Substitutions in a minibinder against a mitomycin resistance protein

The starting design was a 90-residue helical minibinder that laid three helices against its target, the mitomycin resistance protein from Cyanophyceae (possibly one domain of it).

Target sequence: MQKPLNEVKKLEDLPNIGKAISADLRSIGIDSPNQLKLREPLDIFNELASVMWHRHDPCLLDSLISAKRFLNGEAAQPWWHYTDERRILLKSYAKEKRNIEI

Starting design: SRRRRRRFAERMGDLQDYGDDEWDEFLDHMEKEVEEAESPEDLDELEFMLEMLEYMYDEYRDKMSDKNRRRFRRLIRRARRAIRRLRRMQ

Structure prediction before any mutation:
């Protein structure tokens, strides 16, 4: 069961964030929900992908989107509810990267 | 690998509480994901998805109705077929 937002104290209290994702976040210096809230999900995803096996786990980005939206007051949803948003973010990122590389 | 499969379970903490309605919703979503895989660029994601689906079925099939077990197995077969189809397009 998902804790209400005012009872969230640690990363593992967030929706779709368990022990494995929490460990990954801590490995790049994100130790708390407040620190996660200040970062963009795609930036976190790219930083993790550059270091580890997460390059091939697109569902990680869904979980990060879910967690940030919950921290901003939205209801918790299963991670697969964010798949369309993840795809849009990745397409926009790929387009921006091509435009910057002149 | 078994290590990657364990991390799925640790990420998916709410799956223990799923009933038939939650499995129906999940399967509806995943069926659309497999159907929408159209190009070889989708292969890495689809292969990851297949590993996830195989793990989830093996781990949670006893908590599914007969109907949803049949849907899940059919979905896994469709994902395998889609992967074979896309590999031939490379």

The binder's first helix lay along target Ala20 and Ile21 and reached toward Trp79 and Trp80. Its second covered those tryptophans and Thr83, while its third rested on target Asp57, Pro58 and Cys59. Salt bridges tied the binder to target Asp24, Asp57, Arg86 and Arg87.

All structures and effects described here were computed, and none was measured. Each design was compared with the incumbent, the best design so far. Substituted residues always belong to the binder, and the partners they touch to the target.

The first design combined p.Arg11Trp, p.Tyr18Asp, p.Met30Glu and p.Glu45His. Arg11 had touched Ile21 and paired with Asp57, Tyr18 and Met30 had lain on Trp80 and Trp79 respectively, and Glu45 had met Pro58 and bridged Arg86 and Arg87. The set was predicted to diminish binding, and no reliable pose emerged. Removing salt bridges while putting carboxylates beside tryptophans may both have been costly.

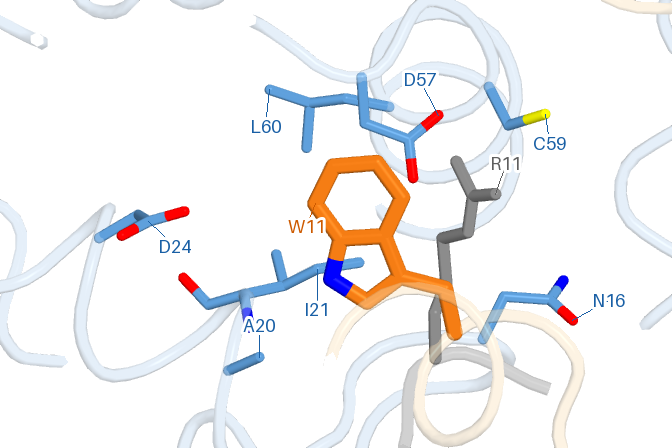
The site of p.Arg11Trp near target Ile21 and Asp57, with the old side chain gray, the new one orange and target residues blue. Throughout, dashed lines are the polar contacts of just the one model drawn; the text goes by what most predictions agree on, which may be fewer bonds.

Next came p.Arg7Ala, p.Glu10Leu, p.Tyr18Thr and p.Glu33Lys. Arg7 had contacted Ala20 and paired with Asp24, Glu10 had grazed Gly18 through Ala20, Tyr18 had touched Trp80, and Glu33 had bridged Arg87 near the like-charged Asp84. Together they were expected to reduce affinity. The binder's placement was uncertain, leaving lost salt bridges and lost aromatic packing as possible causes.

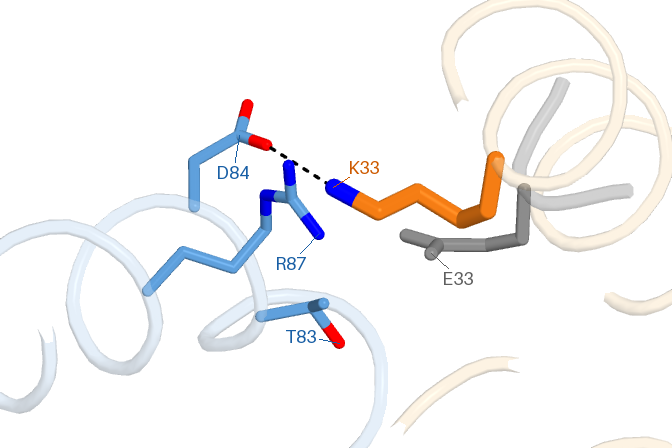
The p.Glu33Lys substitution beside target Thr83, Asp84 and Arg87.

With p.His29Ser and p.Glu36Lys, the changes fell on a histidine that touched Trp80 and hydrogen-bonded to Thr83, and a glutamate paired with Arg87. Predicted binding stayed about the same. Ser29 kept only Trp80, while Lys36 paired with Asp84 and leaned on Arg87. This target patch carries both charges, which may explain its tolerance of the reversal.

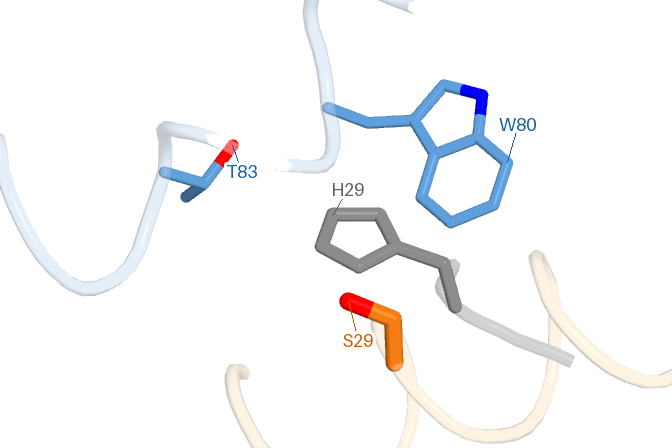
Target Trp80 and Thr83 around p.His29Ser.

The substitutions p.Tyr18Phe and p.Phe48Trp altered the rings lying on Trp80 and on Asp57 through Cys59, respectively. Expected affinity hardly moved. Phe18 still met Trp80, and Trp48 added His56 and a hydrogen bond to Asp57. Either aromatic seemed to serve at each site, and the extra contacts brought no evident gain.

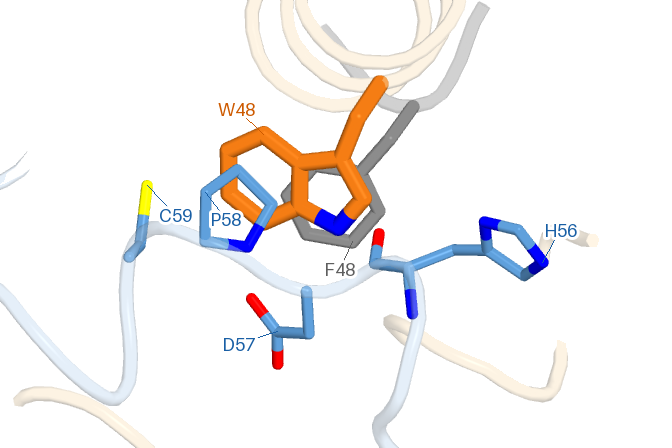
The p.Phe48Trp substitution against target His56, Asp57, Pro58 and Cys59.

Another design introduced p.Phe26Leu and p.Glu33Leu, where Phe26 had rested on Trp80 and Glu33 had paired with Arg87. It was predicted to leave the complex about as stable. Leu26 retained Trp80, whereas Leu33 only brushed Thr83 and Arg87. Losing the salt bridge may have been offset by relieving repulsion from Asp84.

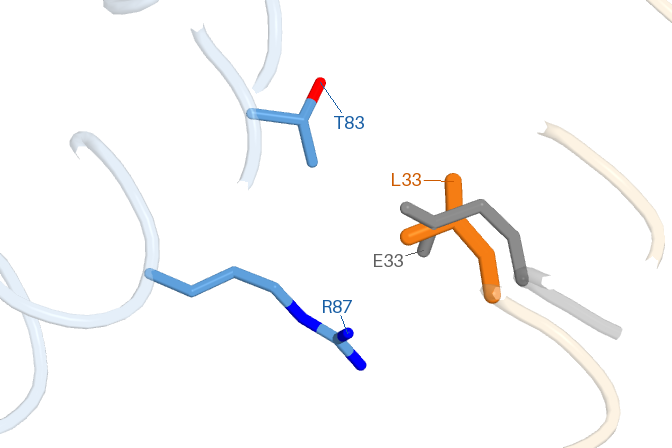
The p.Glu33Leu substitution near target Thr83 and Arg87.

In the design carrying p.Glu10Leu, p.Asp17Asn, p.Glu33Tyr and p.Phe48Ser, Glu10 had skimmed Gly18 through Ala20 and Asp17 had grazed Met1. Glu33 had bridged Arg87, and Phe48 had covered Asp57 through Cys59. The combination was predicted to destabilize the complex, with no dependable pose. Serine cannot cover what a ring does, making position 48 a plausible but unproven culprit.

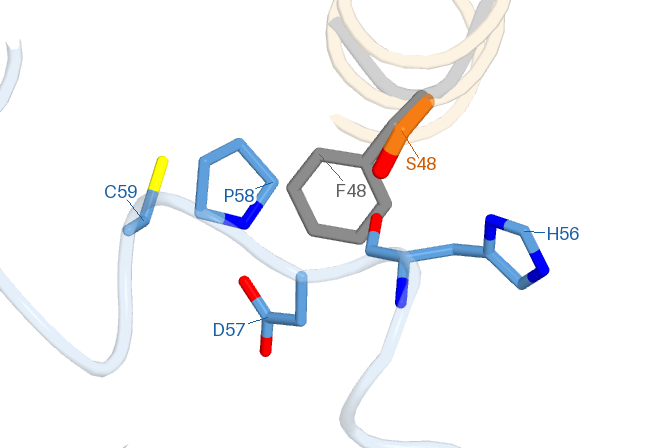
The p.Phe48Ser variant laid onto the earlier pose, with target His56 through Cys59.

The pair p.Met12Trp and p.Phe26Met replaced residues touching Trp79 and Trp80, respectively. Little change in affinity was expected. Trp12 reached Cys59 as well as Trp79, and Met26 touched both tryptophans, but binder Phe48 left Cys59 and binder Met52 left Trp79. Hydrophobic contact appeared to have been merely redistributed.

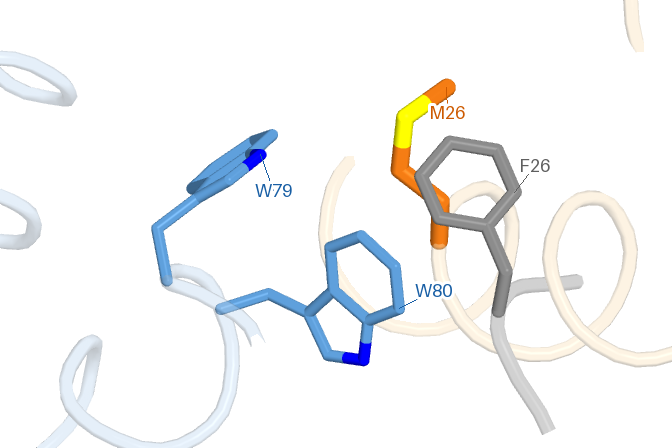
Target Trp79 and Trp80 beside p.Phe26Met.

Then p.Arg7Trp, p.His29Ser, p.Asp44Tyr and p.Glu45Trp were tried together. Arg7 had met Ala20 and Asp24, His29 had met Trp80 and Thr83, Asp44 had lacked a steady partner, and Glu45 had touched Pro58 and bridged Arg86 and Arg87. This design was predicted to diminish binding sharply and could not be placed with confidence. Ser29 had been tolerated earlier, so suspicion fell on the bulky aromatics, especially those replacing salt bridges.

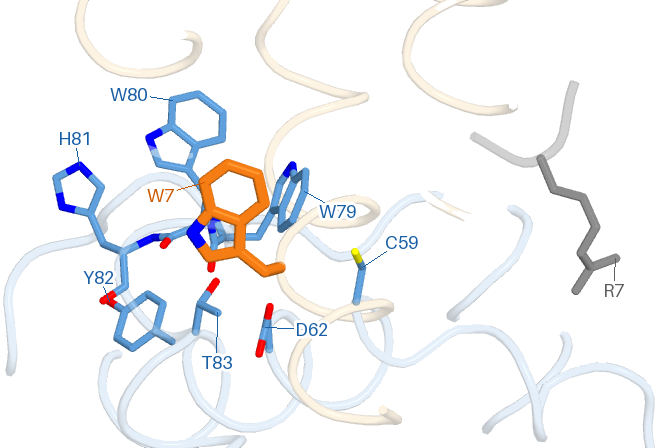
The p.Arg7Trp variant laid onto the earlier pose, with target Cys59, Asp62 and Trp79 through Thr83.

The substitutions p.Phe26Tyr and p.Glu33Met revisited the ring on Trp80 and the salt bridge to Arg87. Modelled stability was essentially unchanged. Tyr26 stayed on Trp80, while Met33 lay against Thr83 and Arg87 and hydrogen-bonded to the latter through its backbone. Position 33 again seemed able to do without its charge.

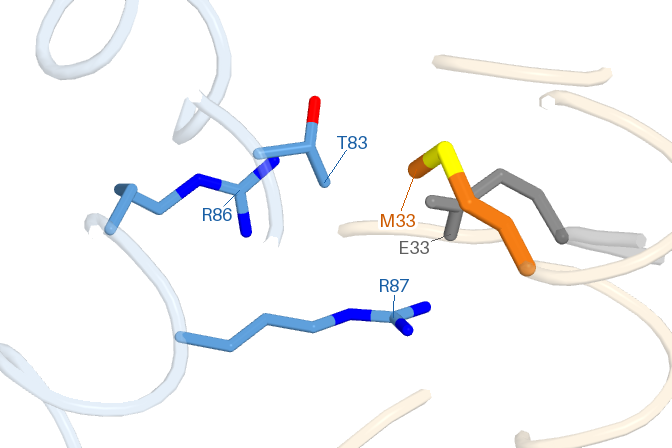
The p.Glu33Met substitution among target Thr83, Arg86 and Arg87.

A broader set comprised p.Phe26Leu, p.Glu33Gln, p.Asp44Ile and p.Met52Gly. Phe26 had touched Trp80, Glu33 Arg87 and Met52 Trp79, while Asp44 had no regular contact. The design was predicted neither to boost nor to diminish binding appreciably. Leu26 held Trp80, Gln33 grazed Thr83 and Arg87, Ile44 found Arg55, and Gly52 made no lasting contact. Methionine's packing was apparently dispensable, or else compensated.

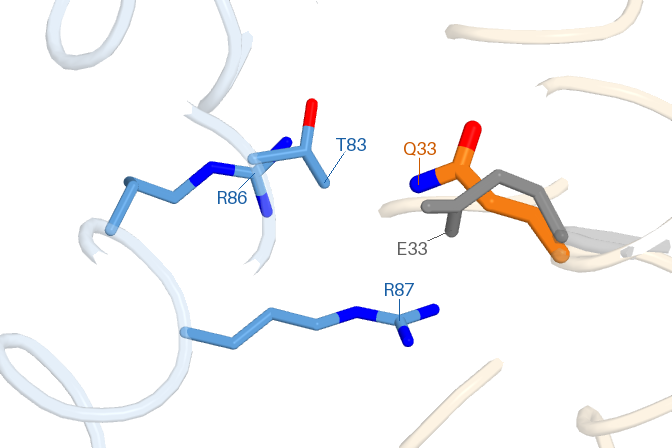
Target Thr83, Arg86 and Arg87 around p.Glu33Gln.

With p.Arg11Ala and p.Met52Gln, the binder gave up an arginine that touched Ile21 and paired with Asp57, and the methionine on Trp79. The pair was predicted to boost binding and became the incumbent. The pose shifted: Ala11 kept Ile21, Gln52 hydrogen-bonded to Asp57, and binder Phe8 gained packing on Asp57 and Leu60. Alanine may have let the first helix settle closer while glutamine supplied a new partner for Asp57, but their contributions were not separated.

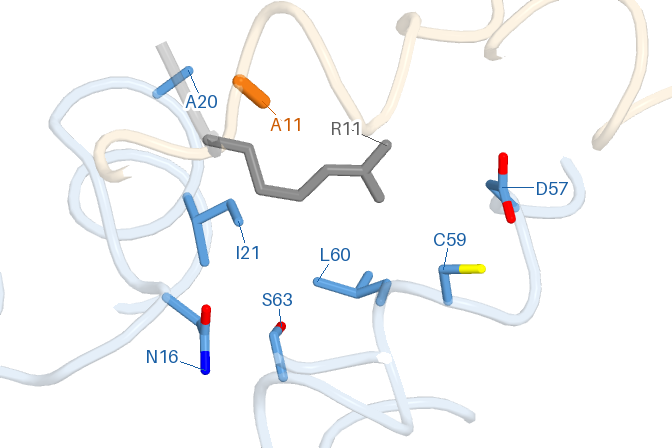
The p.Arg11Ala substitution with target Asn16, Ala20, Ile21, Asp57, Cys59, Leu60 and Ser63.

On this background, p.Arg4Glu and p.Phe48Lys changed a residue grazing His54 and the ring spanning Arg55 through Pro58. Affinity was expected to fall steeply, and no trustworthy pose was found. Lysine lacks a flat packing face and would bring positive charge near Arg55, although the reversal at position 4 could also have mattered.

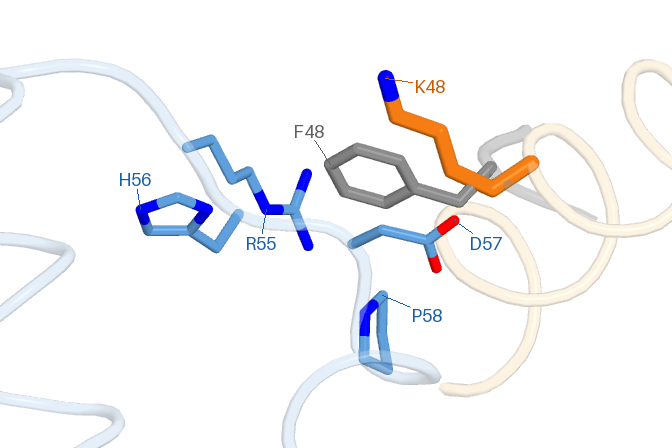
The p.Phe48Lys substitution beside target Arg55 through Pro58.

The following design paired p.Arg3Met with p.Asp17Val. Arg3 had no consistent partner, and Asp17 had hydrogen-bonded to the backbone of Met1. These were predicted to destabilize the complex severely, leaving the pose unresolved. Valine cannot make that side-chain bond and suits helices poorly, but the known contacts hardly explained so large an effect.

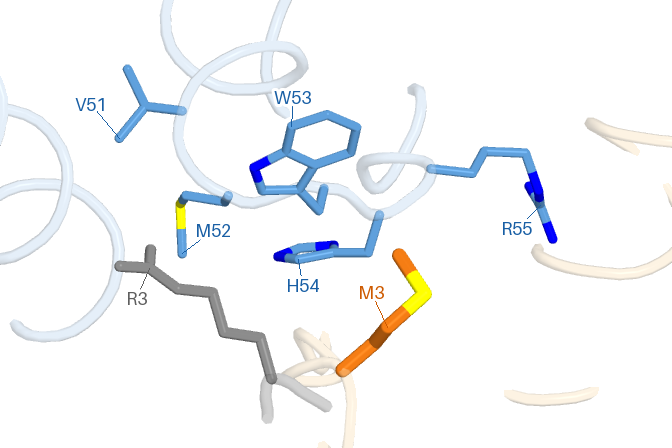
The site of p.Arg3Met with target Val51 through Arg55.

The substitutions p.Ala11Leu and p.Glu22Gln affected the alanine on Ile21 and a glutamate skimming Trp80. They were expected to reduce affinity. Both new residues kept those contacts, but binder Leu15 and Met56 lost Trp79, and binder Phe48 lost His56. Leucine may have propped the binder away, consistent with position 11 favoring a small residue over arginine or tryptophan too.

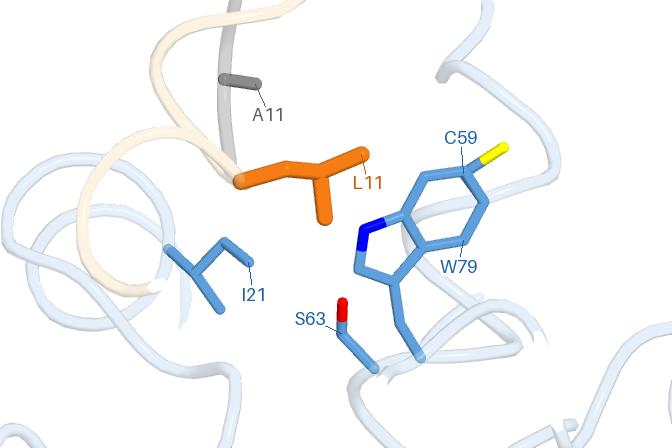
The site of p.Ala11Leu near target Ile21, Cys59, Ser63 and Trp79, with the old binder laid onto the new pose.

Next, p.Arg3Val, p.Phe8Trp, p.Leu15Val and p.Asp17Leu were combined. Arg3 had lacked steady contact, Phe8 had nestled among Ile21, Asp57, Cys59, Leu60, Ser63 and Trp79, Leu15 had touched Trp79, and Asp17 had bonded to Met1. Diminished binding was predicted. Trp8 hydrogen-bonded to Asp57 and kept Cys59 and Trp79 but lost the rest. Val15 lost its contact, while Val3 and Leu17 merely brushed His54 and Met1, respectively. Tryptophan may have been too large for the hollow, and valine too short to reach Trp79.

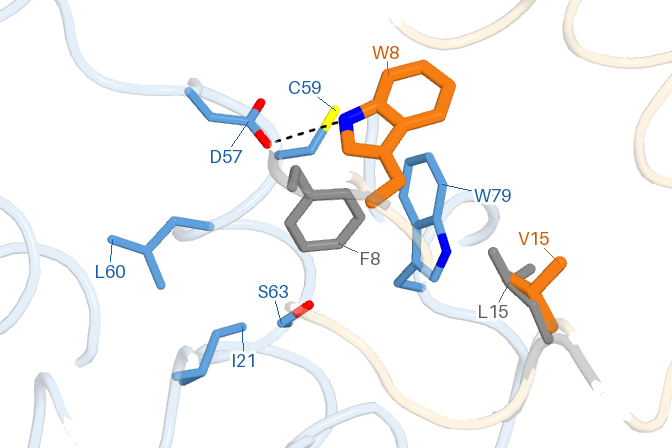
The p.Phe8Trp and p.Leu15Val substitutions with target Ile21, Asp57, Cys59, Leu60, Ser63 and Trp79.

In another pair, p.Tyr18Phe and p.Gln52His, the old tyrosine had lightly touched Pro78 through Trp80 and the glutamine had hydrogen-bonded to Asp57. The result was predicted to destabilize the complex. Phe18 lay on Trp80 and His52 both bonded to and pressed against Asp57, yet binder Phe8 lost Asp57, Cys59 and Leu60. Since Phe18 had been tolerated in the earlier pose, the rigid histidine may have disturbed the seating of Phe8.

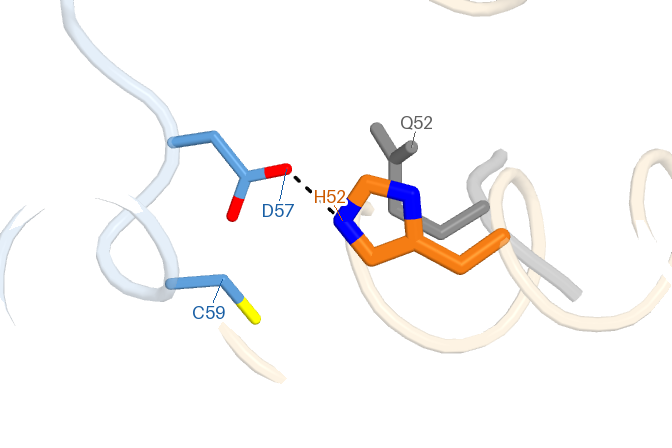
The p.Gln52His substitution near target Asp57 and Cys59.

The design with p.Phe26Tyr and p.His29Phe changed a ring on Trp79 and Trp80 and a histidine then touching only Trp80. It was expected to enhance affinity and took over as incumbent. Tyr26 kept both tryptophans and Phe29 covered Trp80 and Thr83, although binder Gln52 lost its bond to Asp57. A more hydrophobic ring at position 29 plausibly suited Trp80, but neither substitution was tested alone.

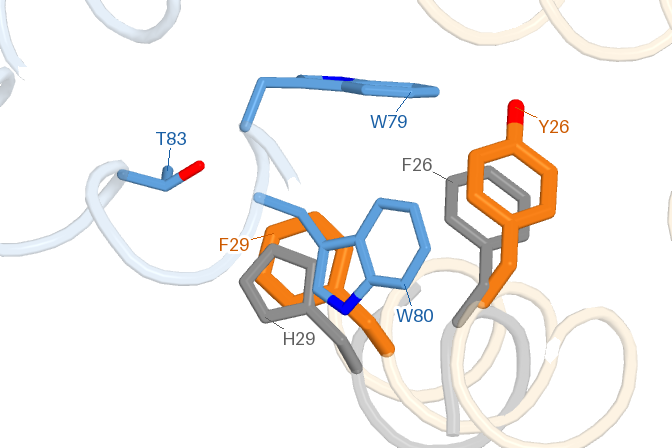
The p.Phe26Tyr and p.His29Phe substitutions against target Trp79, Trp80 and Thr83.

Then came p.Arg5Leu and p.Leu15Ile, at residues resting on His54 and Trp79, respectively. A large loss of binding was predicted. Neither replacement held a steady contact, binder Phe8 lost Asp57 and Leu60, and binder Arg6 lost its salt bridge to Asp24. Isoleucine, like valine, branches close to the backbone and may have fitted poorly at position 15, though the loss of Arg5 could share responsibility.

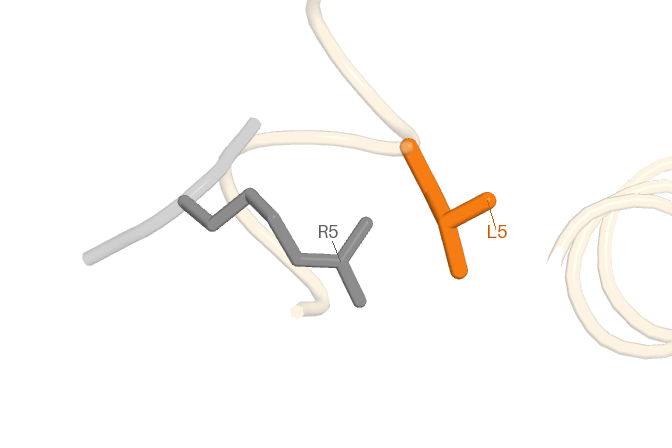
The site of p.Arg5Leu, with the old binder laid onto the new pose and no target residue close enough to draw.

A further design brought together p.Arg7Tyr, p.Glu22Leu, p.Ser39Glu and p.Asp44Glu. In the incumbent, Arg7 and the loop residue Ser39 had no stable partners, Glu22 grazed Trp80, and Asp44 paired with Arg55. The set was predicted to stabilize the complex and was carried forward. The pose shifted, with Tyr7 lying against Ala20, Ile21, Asp24, His56 and Leu60 and hydrogen-bonding to Asp24, which binder Arg3 now also bridged. Leu22 packed against Trp80, Glu44 kept Arg55, and Glu39 remained free. New hydrophobic packing at positions 7 and 22 seemed the likeliest explanation. Tryptophan at position 7 had accompanied a predicted loss, so bulk alone was probably insufficient.

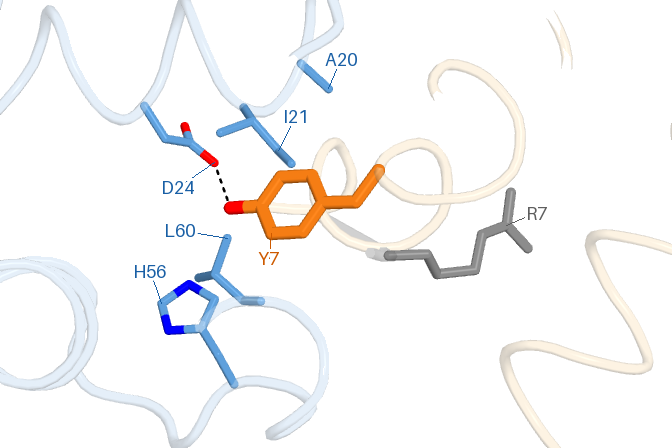
The site of p.Arg7Tyr among target Ala20, Ile21, Asp24, His56 and Leu60, with the old binder laid onto the new pose.

That design was the best overall, with a confidently modelled interface and far stronger predicted binding than the start. It carried p.Arg7Tyr, p.Ala11 from the earlier p.Arg11Ala, p.Glu22Leu, p.Phe26Tyr, p.His29Phe, p.Ser39Glu, p.Asp44Glu and p.Met52Gln.

Final design: SRRRRRYFAEAMGDLQDYGDDLWDEYLDFMEKEVEEAEEPEDLEELEFMLEQLEYMYDEYRDKMSDKNRRRFRRLIRRARRAIRRLRRMQ

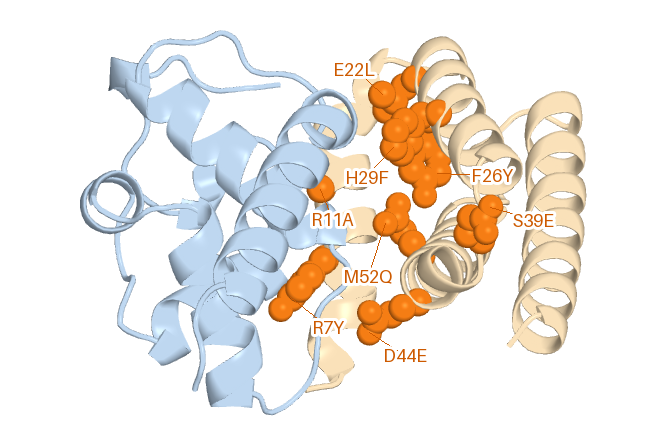
The whole final complex, with the target pale blue, the binder pale orange and side chains that differ from the start as orange spheres.

The predictions favored a binder that covered two target patches with hydrophobic side chains. Around target Ile21, Cys59 and Leu60, they favored tyrosine at binder position 7, phenylalanine at 8 and a small residue at 11, with an aromatic at 48 over the neighboring Arg55 through Pro58. Around target Pro78, Trp79 and Trp80, they favored binder Met12, Leu15, Leu22, Tyr26 and Phe29, although position 26 accepted several hydrophobic residues. Polar partners completed the modelled interface: binder Arg3 with target Asp24, Glu44 with Arg55, Glu45 with Arg86 and Arg87, and Gln52 with Asp57. The charge at binder position 33 appeared optional.

Because substitutions always came in groups, the cautions remained inferences. The predictions disfavored designs that enlarged binder position 8 or 11, put valine or isoleucine at 15, replaced Asp17 or Glu45, removed the ring at 48, or placed histidine at 52.